# A minibinder interface on a DUF2442 domain-containing protein

A histidine, the only one in the target sequence, sits in a short helix at the binding site of this DUF2442 domain-containing protein from Acidimicrobiia. The site also includes aspartate-bearing strands and loops, and a helical surface with exposed methionines and leucines. All structures and outcomes described here come from computational prediction, and none has been measured at the bench.

Target sequence: MIRPVEVQARQPYRIWLRFDDGIEGEIDLTHLAGKGVFKAWSDPSFFADVSISDGDAVCWGDSIDICPDALYMRLTGLSLEEYMPRLSRTLTDA

Starting binder, 93 residues: QSPAASIIRLLRRLAADSSELQRAKELIREAYERDGLTEFLLEVIEAVASNRIPPRALIVLIEQYAEERGLDSLWRLARELRRGFVEAGLWDQ

Backbone model:
Amino acid sequence: MIRPVEVQARQPYRIWLRFDDGIEGEIDLTHLAGKGVFKAWSDPSFFADVSISDGDAVCWGDSIDICPDALYMRLTGLSLEEYMPRLSRTLTDA
Amino acid sequence: QSPAASIIRLLRRLAADSSELQRAKELIREAYERDGLTEFLLEVIEAVASNRIPPRALIVLIEQYAEERGLDSLWRLARELRRGFVEAGLWDQ
Repeated sequence: MIRPVEVQARQPYRIWLRFDDGIEGEIDLTHLAGKGVFKAWSDPSFFADVSISDGDAVCWGDSIDICPDALYMRLTGLSLEEYMPRLSRTLTDA
Repeated sequence: QSPAASIIRLLRRLAADSSELQRAKELIREAYERDGLTEFLLEVIEAVASNRIPPRALIVLIEQYAEERGLDSLWRLARELRRGFVEAGLWDQ
């Protein structure tokens, strides 16, 4: 499973991410801005304070988490099936 | 206690007792019917319970649906479920 290793805010509403496989790049999150929980991003200081949480989520405060897999897929253009081709069998062996 | 936390607790117990799945489904119907999310969540919970989908894929799907539908309740649900999976030791399993 991939893990984010570094995140930086890039105003407005963009983040730069690097993953442990060396994939890196900028992700535009403007389409979320102003909607629901993302209204908090209207404070630039809040948006700037992005970090990586336990469980490798990209997060802002205690109110906004975005799954790292979704961000990796957005950055690489992979579909979920391409990113996780063996979906159904992972939990059986736990 | 939030419905998401209760659902995760019930999912942890599924390997021991299939009746936990029915209780989780009942909680979904009770808690999320008015949000129009019942059928979506029932399908995804069944897929997780039958080991067709790992927890990380579940969170991706919820976030995609939240983004597509503009539903704040789904973003909150995804956050709570992810945190529940991490706390339960299921996130990287």

The binder meets the target mainly through helices 4 and 5 and its C-terminal tail. Each candidate is made from the running best, initially the starting binder, and compared with it. Target residues are identified as such, and all others belong to the binder.

## The binder's loops and tail

Carrying I45V and G70E, the binder is predicted to attach to the target about as firmly as before. Position 45, in helix 3, has no steady contact with either side chain. E70, in the loop after helix 4, adds packing and a salt bridge with target K35, although an exposed ion pair may gain little over hydration. Neither substitution is kept.

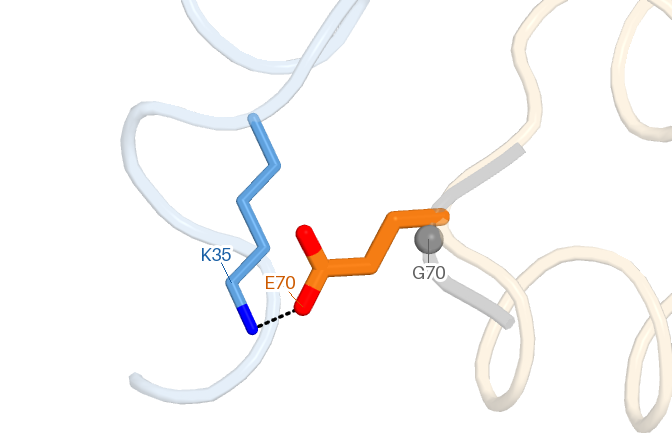
G70E beside target K35, with the old side chain in gray, the new one in orange and target residues in blue. Dashes in these pictures mark polar contacts in a single prediction; the text goes by what most predictions agree on, which may be fewer bonds.

The W91S/Q93L variant's modelled grip is no tighter or looser than before. In the tail, W91 packs against target G55 and hydrogen-bonds to its backbone, whereas S91 only grazes target M1. L93 makes no lasting contact. The pose shifts, and R82 trades its salt bridge with target D65 for packing on target P68. The tryptophan seems dispensable here, but the running best is unchanged.

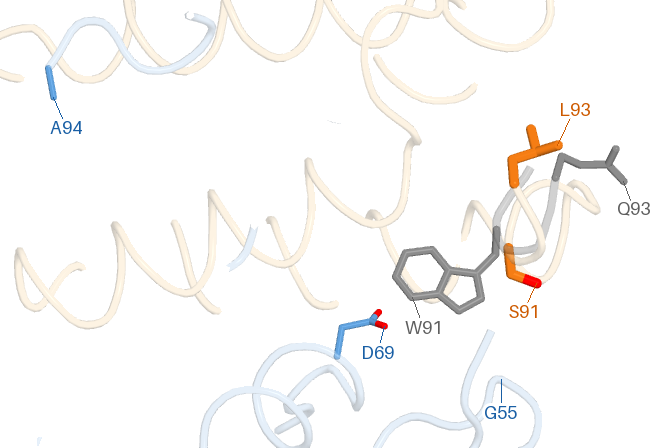
W91S and Q93L with target G55, D69 and A94.

## Helix 4 and the loop preceding it

Taken together, V60Y and Q64L appear binding-neutral in the prediction. In helix 4, V60 rests on target D69, M73 and L80. The larger tyrosine covers target C67, A70, M73, L80 and L87, while L64 loses the glutamine's faint contact with target M73. The pose shifts and I59, L61 and E67 lose packing, which may offset the ring's wider reach. The pair is not retained.

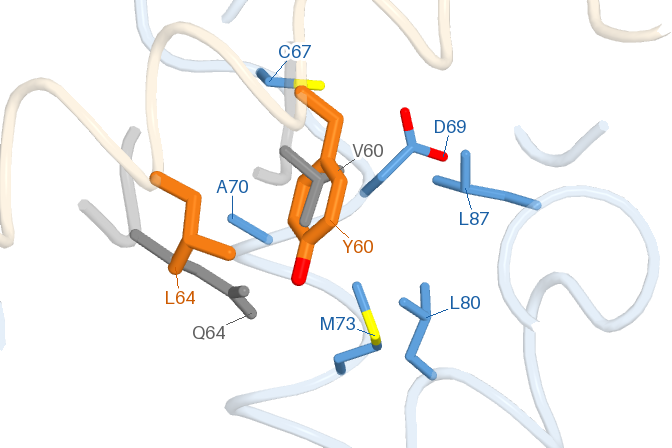
V60Y and Q64L with target C67, D69, A70, M73, L80 and L87.

With E67M and D92S, the binder is expected to attach far less firmly. No reliable pose emerges, so only the original contacts can be read. E67, in helix 4, hydrogen-bonds to target H31, packs against target H31 and L32, and forms a salt bridge with target R74. Methionine cannot reproduce these polar interactions. Serine likewise cannot replace the salt bridge between D92 and target R3, and this candidate alone does not separate the losses. Both are discarded.

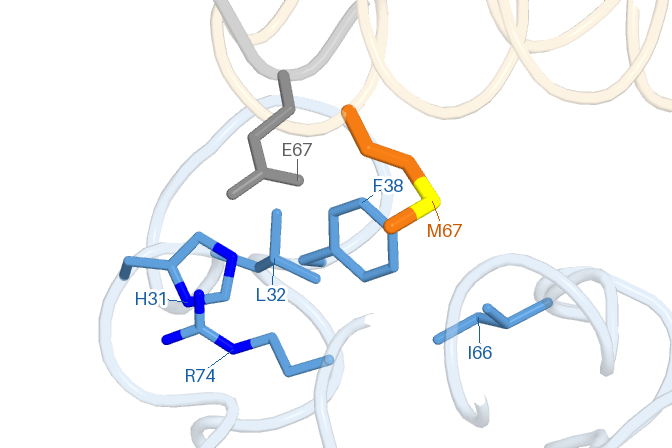
E67M with target H31, L32, F38, I66 and R74.

The predicted grip of the N51Y/R52E variant is essentially unchanged. Both positions lie in the loop before helix 4 and have no steady target contact before or after, which plausibly explains why an added ring and a charge reversal matter so little. The running best stands.

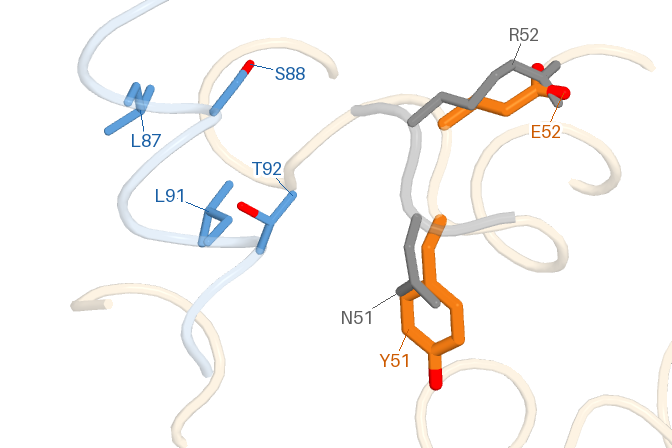
N51Y and R52E with target L87, S88, L91 and T92.

As a pair, N51L and E67Q are computed to be binding-neutral. L51 merely brushes target T90. Q67 gives up the salt bridge with target R74 but preserves the hydrogen bond to target H31 and the packing on target H31 and L32. Glutamine matches glutamate in length, suggesting that reach and hydrogen bonding matter more here than charge. Neither substitution is adopted.

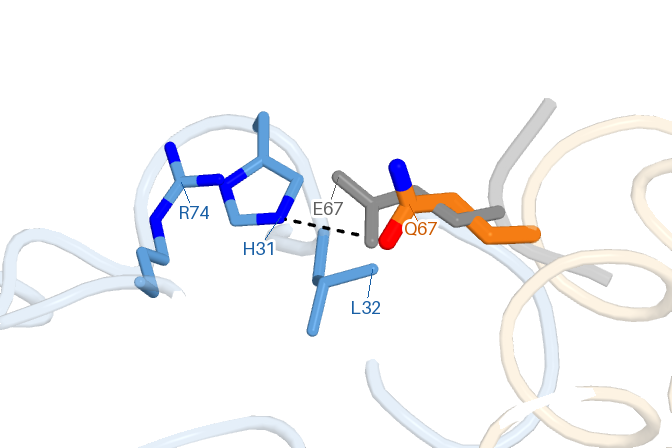
E67Q with target H31, L32 and R74.

Carrying I59V and Y65K in helix 4, the binder is predicted to attach more firmly. The smaller V59 still packs against target C67, and position 65 has no steady contact as tyrosine or lysine. In a shifted pose, R52 reaches target T90 and I53 reaches target L87, while V60 leaves target M73. The local contacts do not explain the gain, and neither substitution can be credited alone. Both enter the running best.

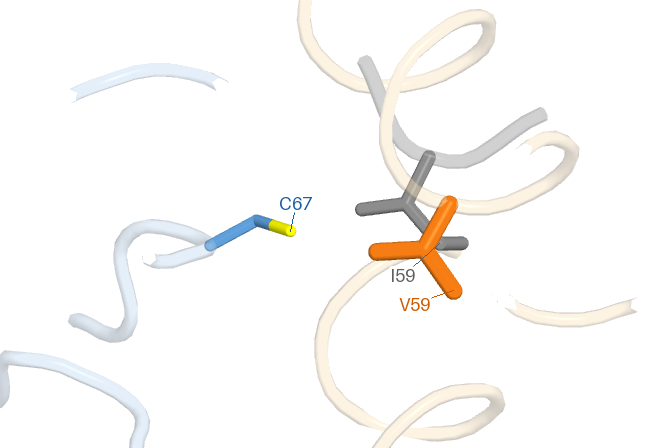
I59V beside target C67.

The V60A/D72Y variant's computed grip is looser than before. A60 loses the valine's packing on target D69 and only skims target L80. In helix 5, D72 lies against target G36 and V37 and hydrogen-bonds to the V37 backbone, whereas Y72 retains only packing on that valine. New backbone hydrogen bonds from N51 and R52 to target R86 apparently do not compensate. Either substitution could be responsible, and both are dropped.

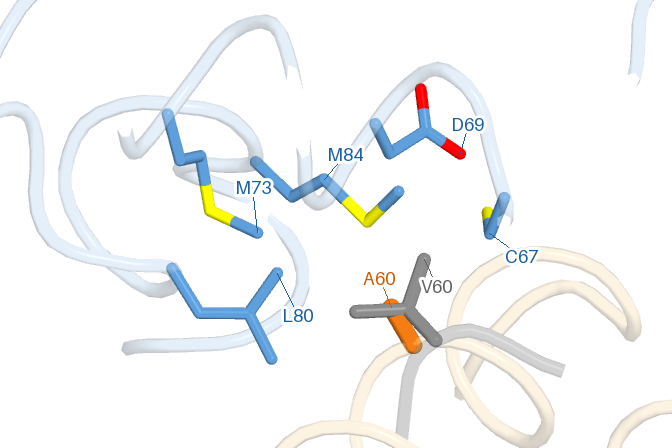
V60A with target C67, D69, M73, L80 and M84.

## Helices 3 to 5 and the tail

Taken together, E43F and A47R in helix 3 appear neutral for predicted binding. F43 keeps the glutamate's contact with target L91 and adds target A94, while R47 packs on target T90, which alanine hardly reaches. These partners lie at the target's C-terminal end, where possible flexibility could limit the value of extra packing. The pair is not carried forward.

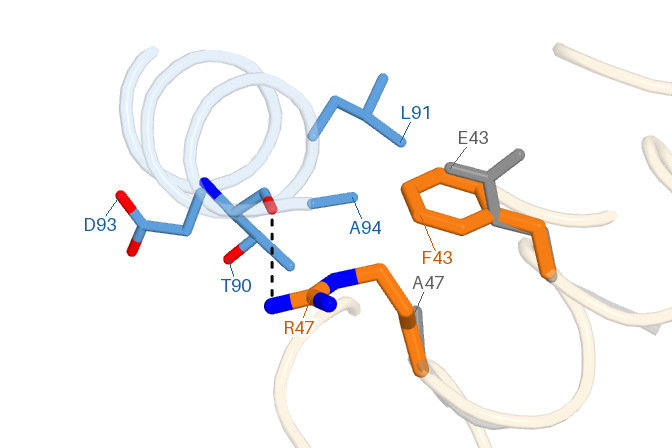
E43F and A47R with target T90, L91, D93 and A94.

With E63K and E67A, the binder is predicted to attach much less firmly, and no dependable pose is obtained. In the running best, E63 packs against target I66 and C67 and hydrogen-bonds to the C67 backbone. Lysine cannot accept a hydrogen bond as a carboxylate does, and alanine at 67 is too short and nonpolar to engage target H31 as glutamate does. Both changes plausibly contribute, and neither is kept.

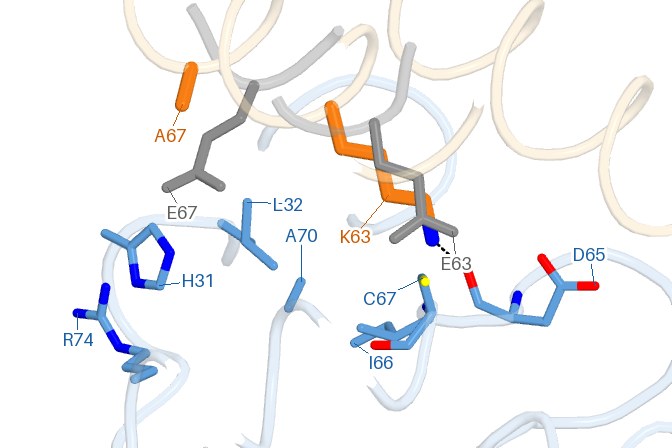
E63K and E67A with target H31, L32, D65, I66, C67, A70 and R74.

The R79K/D92E variant's expected grip is about the same as before. In helix 5, K79 reproduces the arginine's hydrogen bond to the target D62 backbone and its packing on target D65, so either long, basic side chain seems adequate. D92 has no steady contact in this running best. E92 forms a salt bridge with target R3 but also approaches the like charge of target D56, and the effects may cancel. The running best is unchanged.

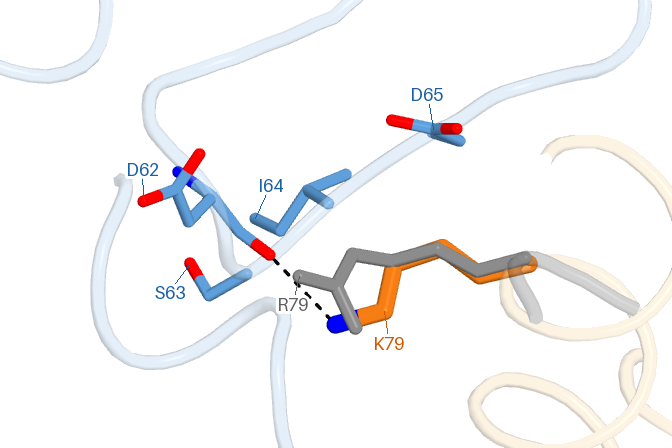
R79K with target D62, S63, I64 and D65.

In combination, V44L and D92M appear binding-neutral in the model. L44, in helix 3, makes less contact with target L91 than valine does, while M92 gains nonpolar packing on target M1. Neither is adopted. This tolerance for an uncharged residue at 92 points to E67M as the likelier cause of the loss with E67M/D92S.

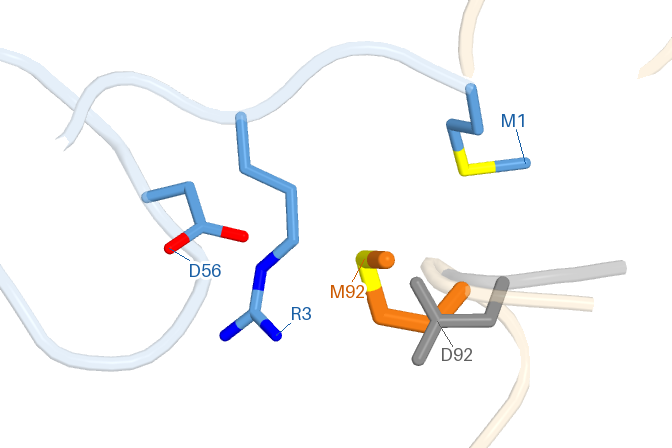
D92M with target M1, R3 and D56.

Carrying E67L and R82L, the binder is expected to attach far less firmly. The pose shifts, and L67 settles against target I66, A70 and L71, without the glutamate's links to target H31 and R74. In helix 5, R82 hydrogen-bonds to the target D54 backbone, packs on target A57 and pairs with target D65, but L82 has no steady contact. V59 and R79 also lose packing. Leucine seems a poor match for these polar surroundings, though the two effects cannot be separated. Both are discarded.

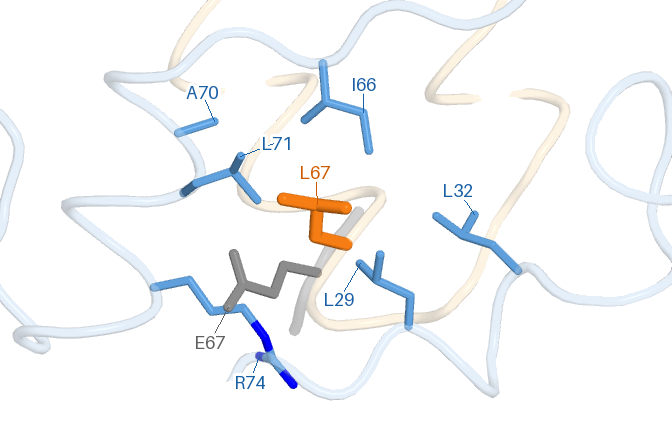
E67L, with the old binder laid onto the new pose, among target L29, L32, I66, A70, L71 and R74.

## Helix 4, its flanking loops and the tail

The I53M/G70E variant's predicted grip is tighter than before. In the loop before helix 4, I53 packs on target L87, whereas M53 only lightly touches target M84. E70 again packs against target K35 and forms a salt bridge with it. That is the evident new interaction, but G70E brought no gain alongside I45V, so I53M or the intervening substitutions may also matter. Both join the running best.

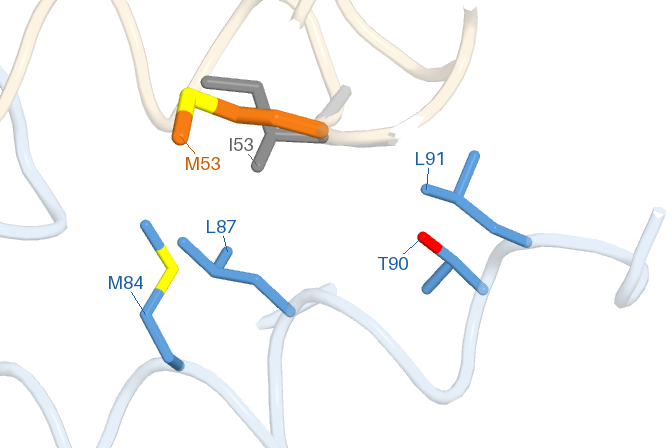
I53M with target M84, L87, T90 and L91.

Taken together, N51R and D92N are predicted to be binding-neutral. R51 grazes target L91 and A94. D92 pairs with target R3 in this running best, and N92 exchanges that salt bridge for a faint contact with target M1, again suggesting that the tail's charge is optional. Neither substitution is retained.

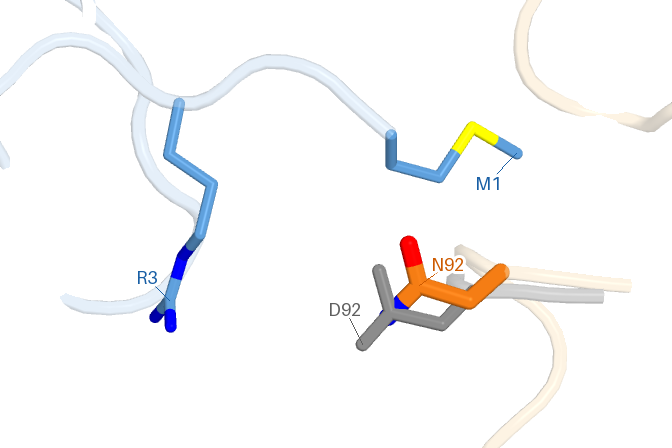
D92N with target M1 and R3.

With E63S and E67D, the binder is modelled as attaching less firmly. S63 loses the hydrogen bond to the target C67 backbone and scarcely touches that residue. D67 still hydrogen-bonds to target H31, but the packing on target H31 and L32 and the salt bridge with target R74 are gone. Both replacements are shorter than glutamate, so insufficient reach is a reasonable inference. The running best stands.

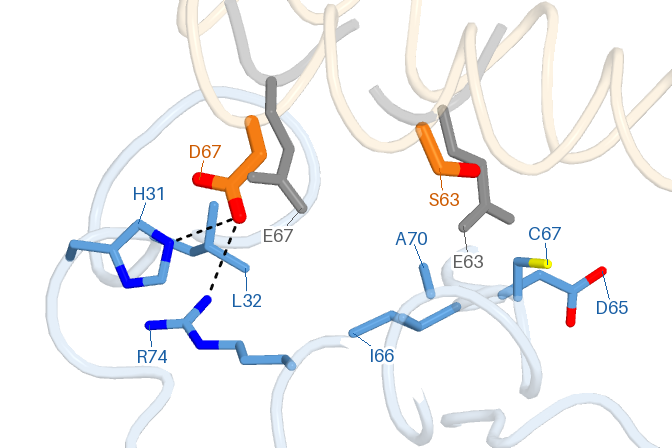
E67D and E63S with target H31, L32, D65, I66, C67, A70 and R74.

The P54K/E63D variant's computed grip is far looser than before. D63 keeps the charge but, one methylene shorter, has no steady contact with the target. K54 brushes target L91, T92 and A94 in place of the proline's slight contact with target L87, and the pose shifts. Lost reach at 63 is a plausible cause, but removing proline may also loosen the loop before helix 4. Neither is kept.

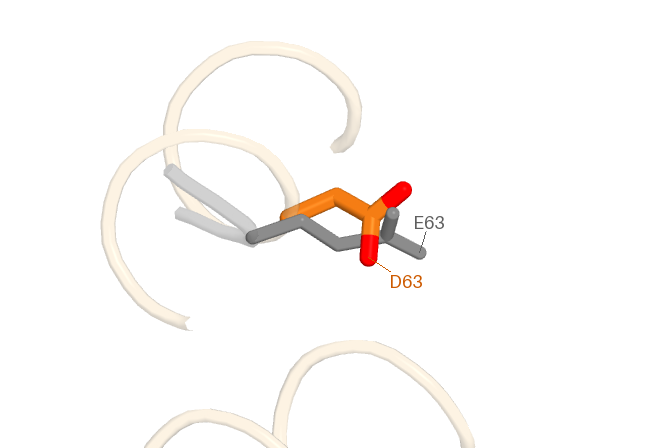
E63D, with the old binder laid onto the new pose and no target residue near enough to be drawn.

As a pair, M53Y and E70W appear to disfavor binding in the prediction. Y53 exchanges a light contact with target M84 for one with target L91. W70 packs against target L32, K35 and F38 but cannot form the salt bridge. Wider packing may not make up for the lost charge pairing, although the tyrosine could also be responsible. Both are dropped.

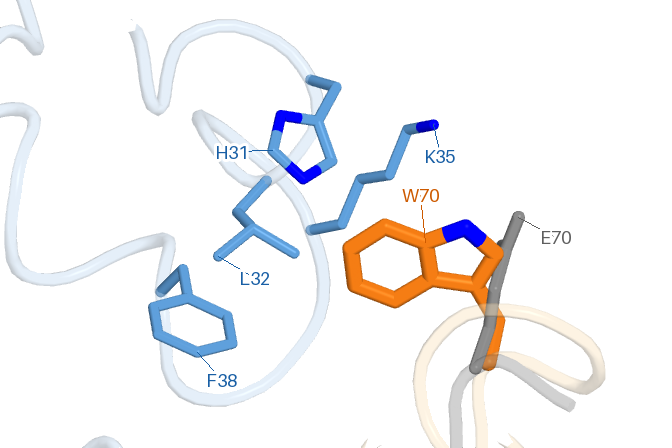
E70W with target H31, L32, K35 and F38.

## The complete interface

The overall best design carries I53M, I59V, Y65K and G70E. It is predicted to bind far better than the starting binder, and its interface is modelled with confidence.

Final binder: QSPAASIIRLLRRLAADSSELQRAKELIREAYERDGLTEFLLEVIEAVASNRMPPRALVVLIEQKAEERELDSLWRLARELRRGFVEAGLWDQ

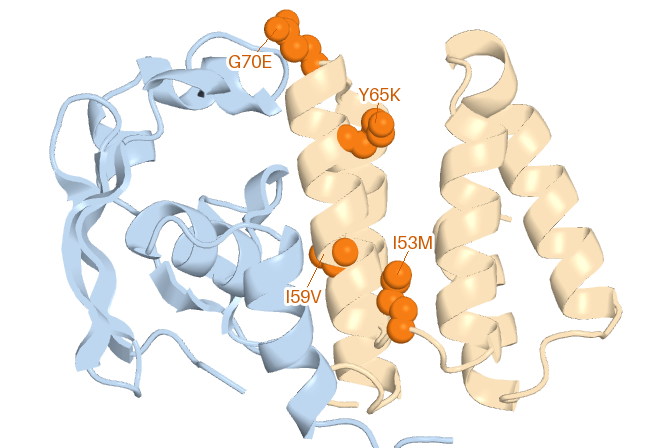
The final complex, with the target in pale blue, the binder in pale orange and side chains differing from the start as orange spheres.

The predictions favor long, polar side chains at positions 63 and 67 of helix 4. Glutamate at 63 reaches the target C67 backbone, while glutamate or glutamine at 67 hydrogen-bonds to target H31 and packs on target L32. Every candidate with a large predicted loss alters at least one of these positions, though always alongside another substitution. Nearby, V59, V60 and L61 supply nonpolar packing against target C67, M73 and L80, and R56 and E70 pair with target D69 and K35, respectively.

Along helix 5, the favored design keeps D72 at the target V37 backbone and W75 against target L32 and F38. Basic residues at 79, 82 and 83 face the acidic surface around target D65, with lysine also tolerated at 79. W75, R56, L61 and R83 are never substituted, so their value is inferred from contacts alone. Positions 51, 52 and 92 and the sampled positions in helix 3 appear permissive.

The predictions argue against shortening or reversing the charge of E63 and against short or nonpolar residues at 67. More tentatively, they caution against shrinking V60, removing P54, or replacing D72, E70 or R82 with hydrophobic residues. They favor preserving well-placed polar contacts over adding bulk at the edge of the site.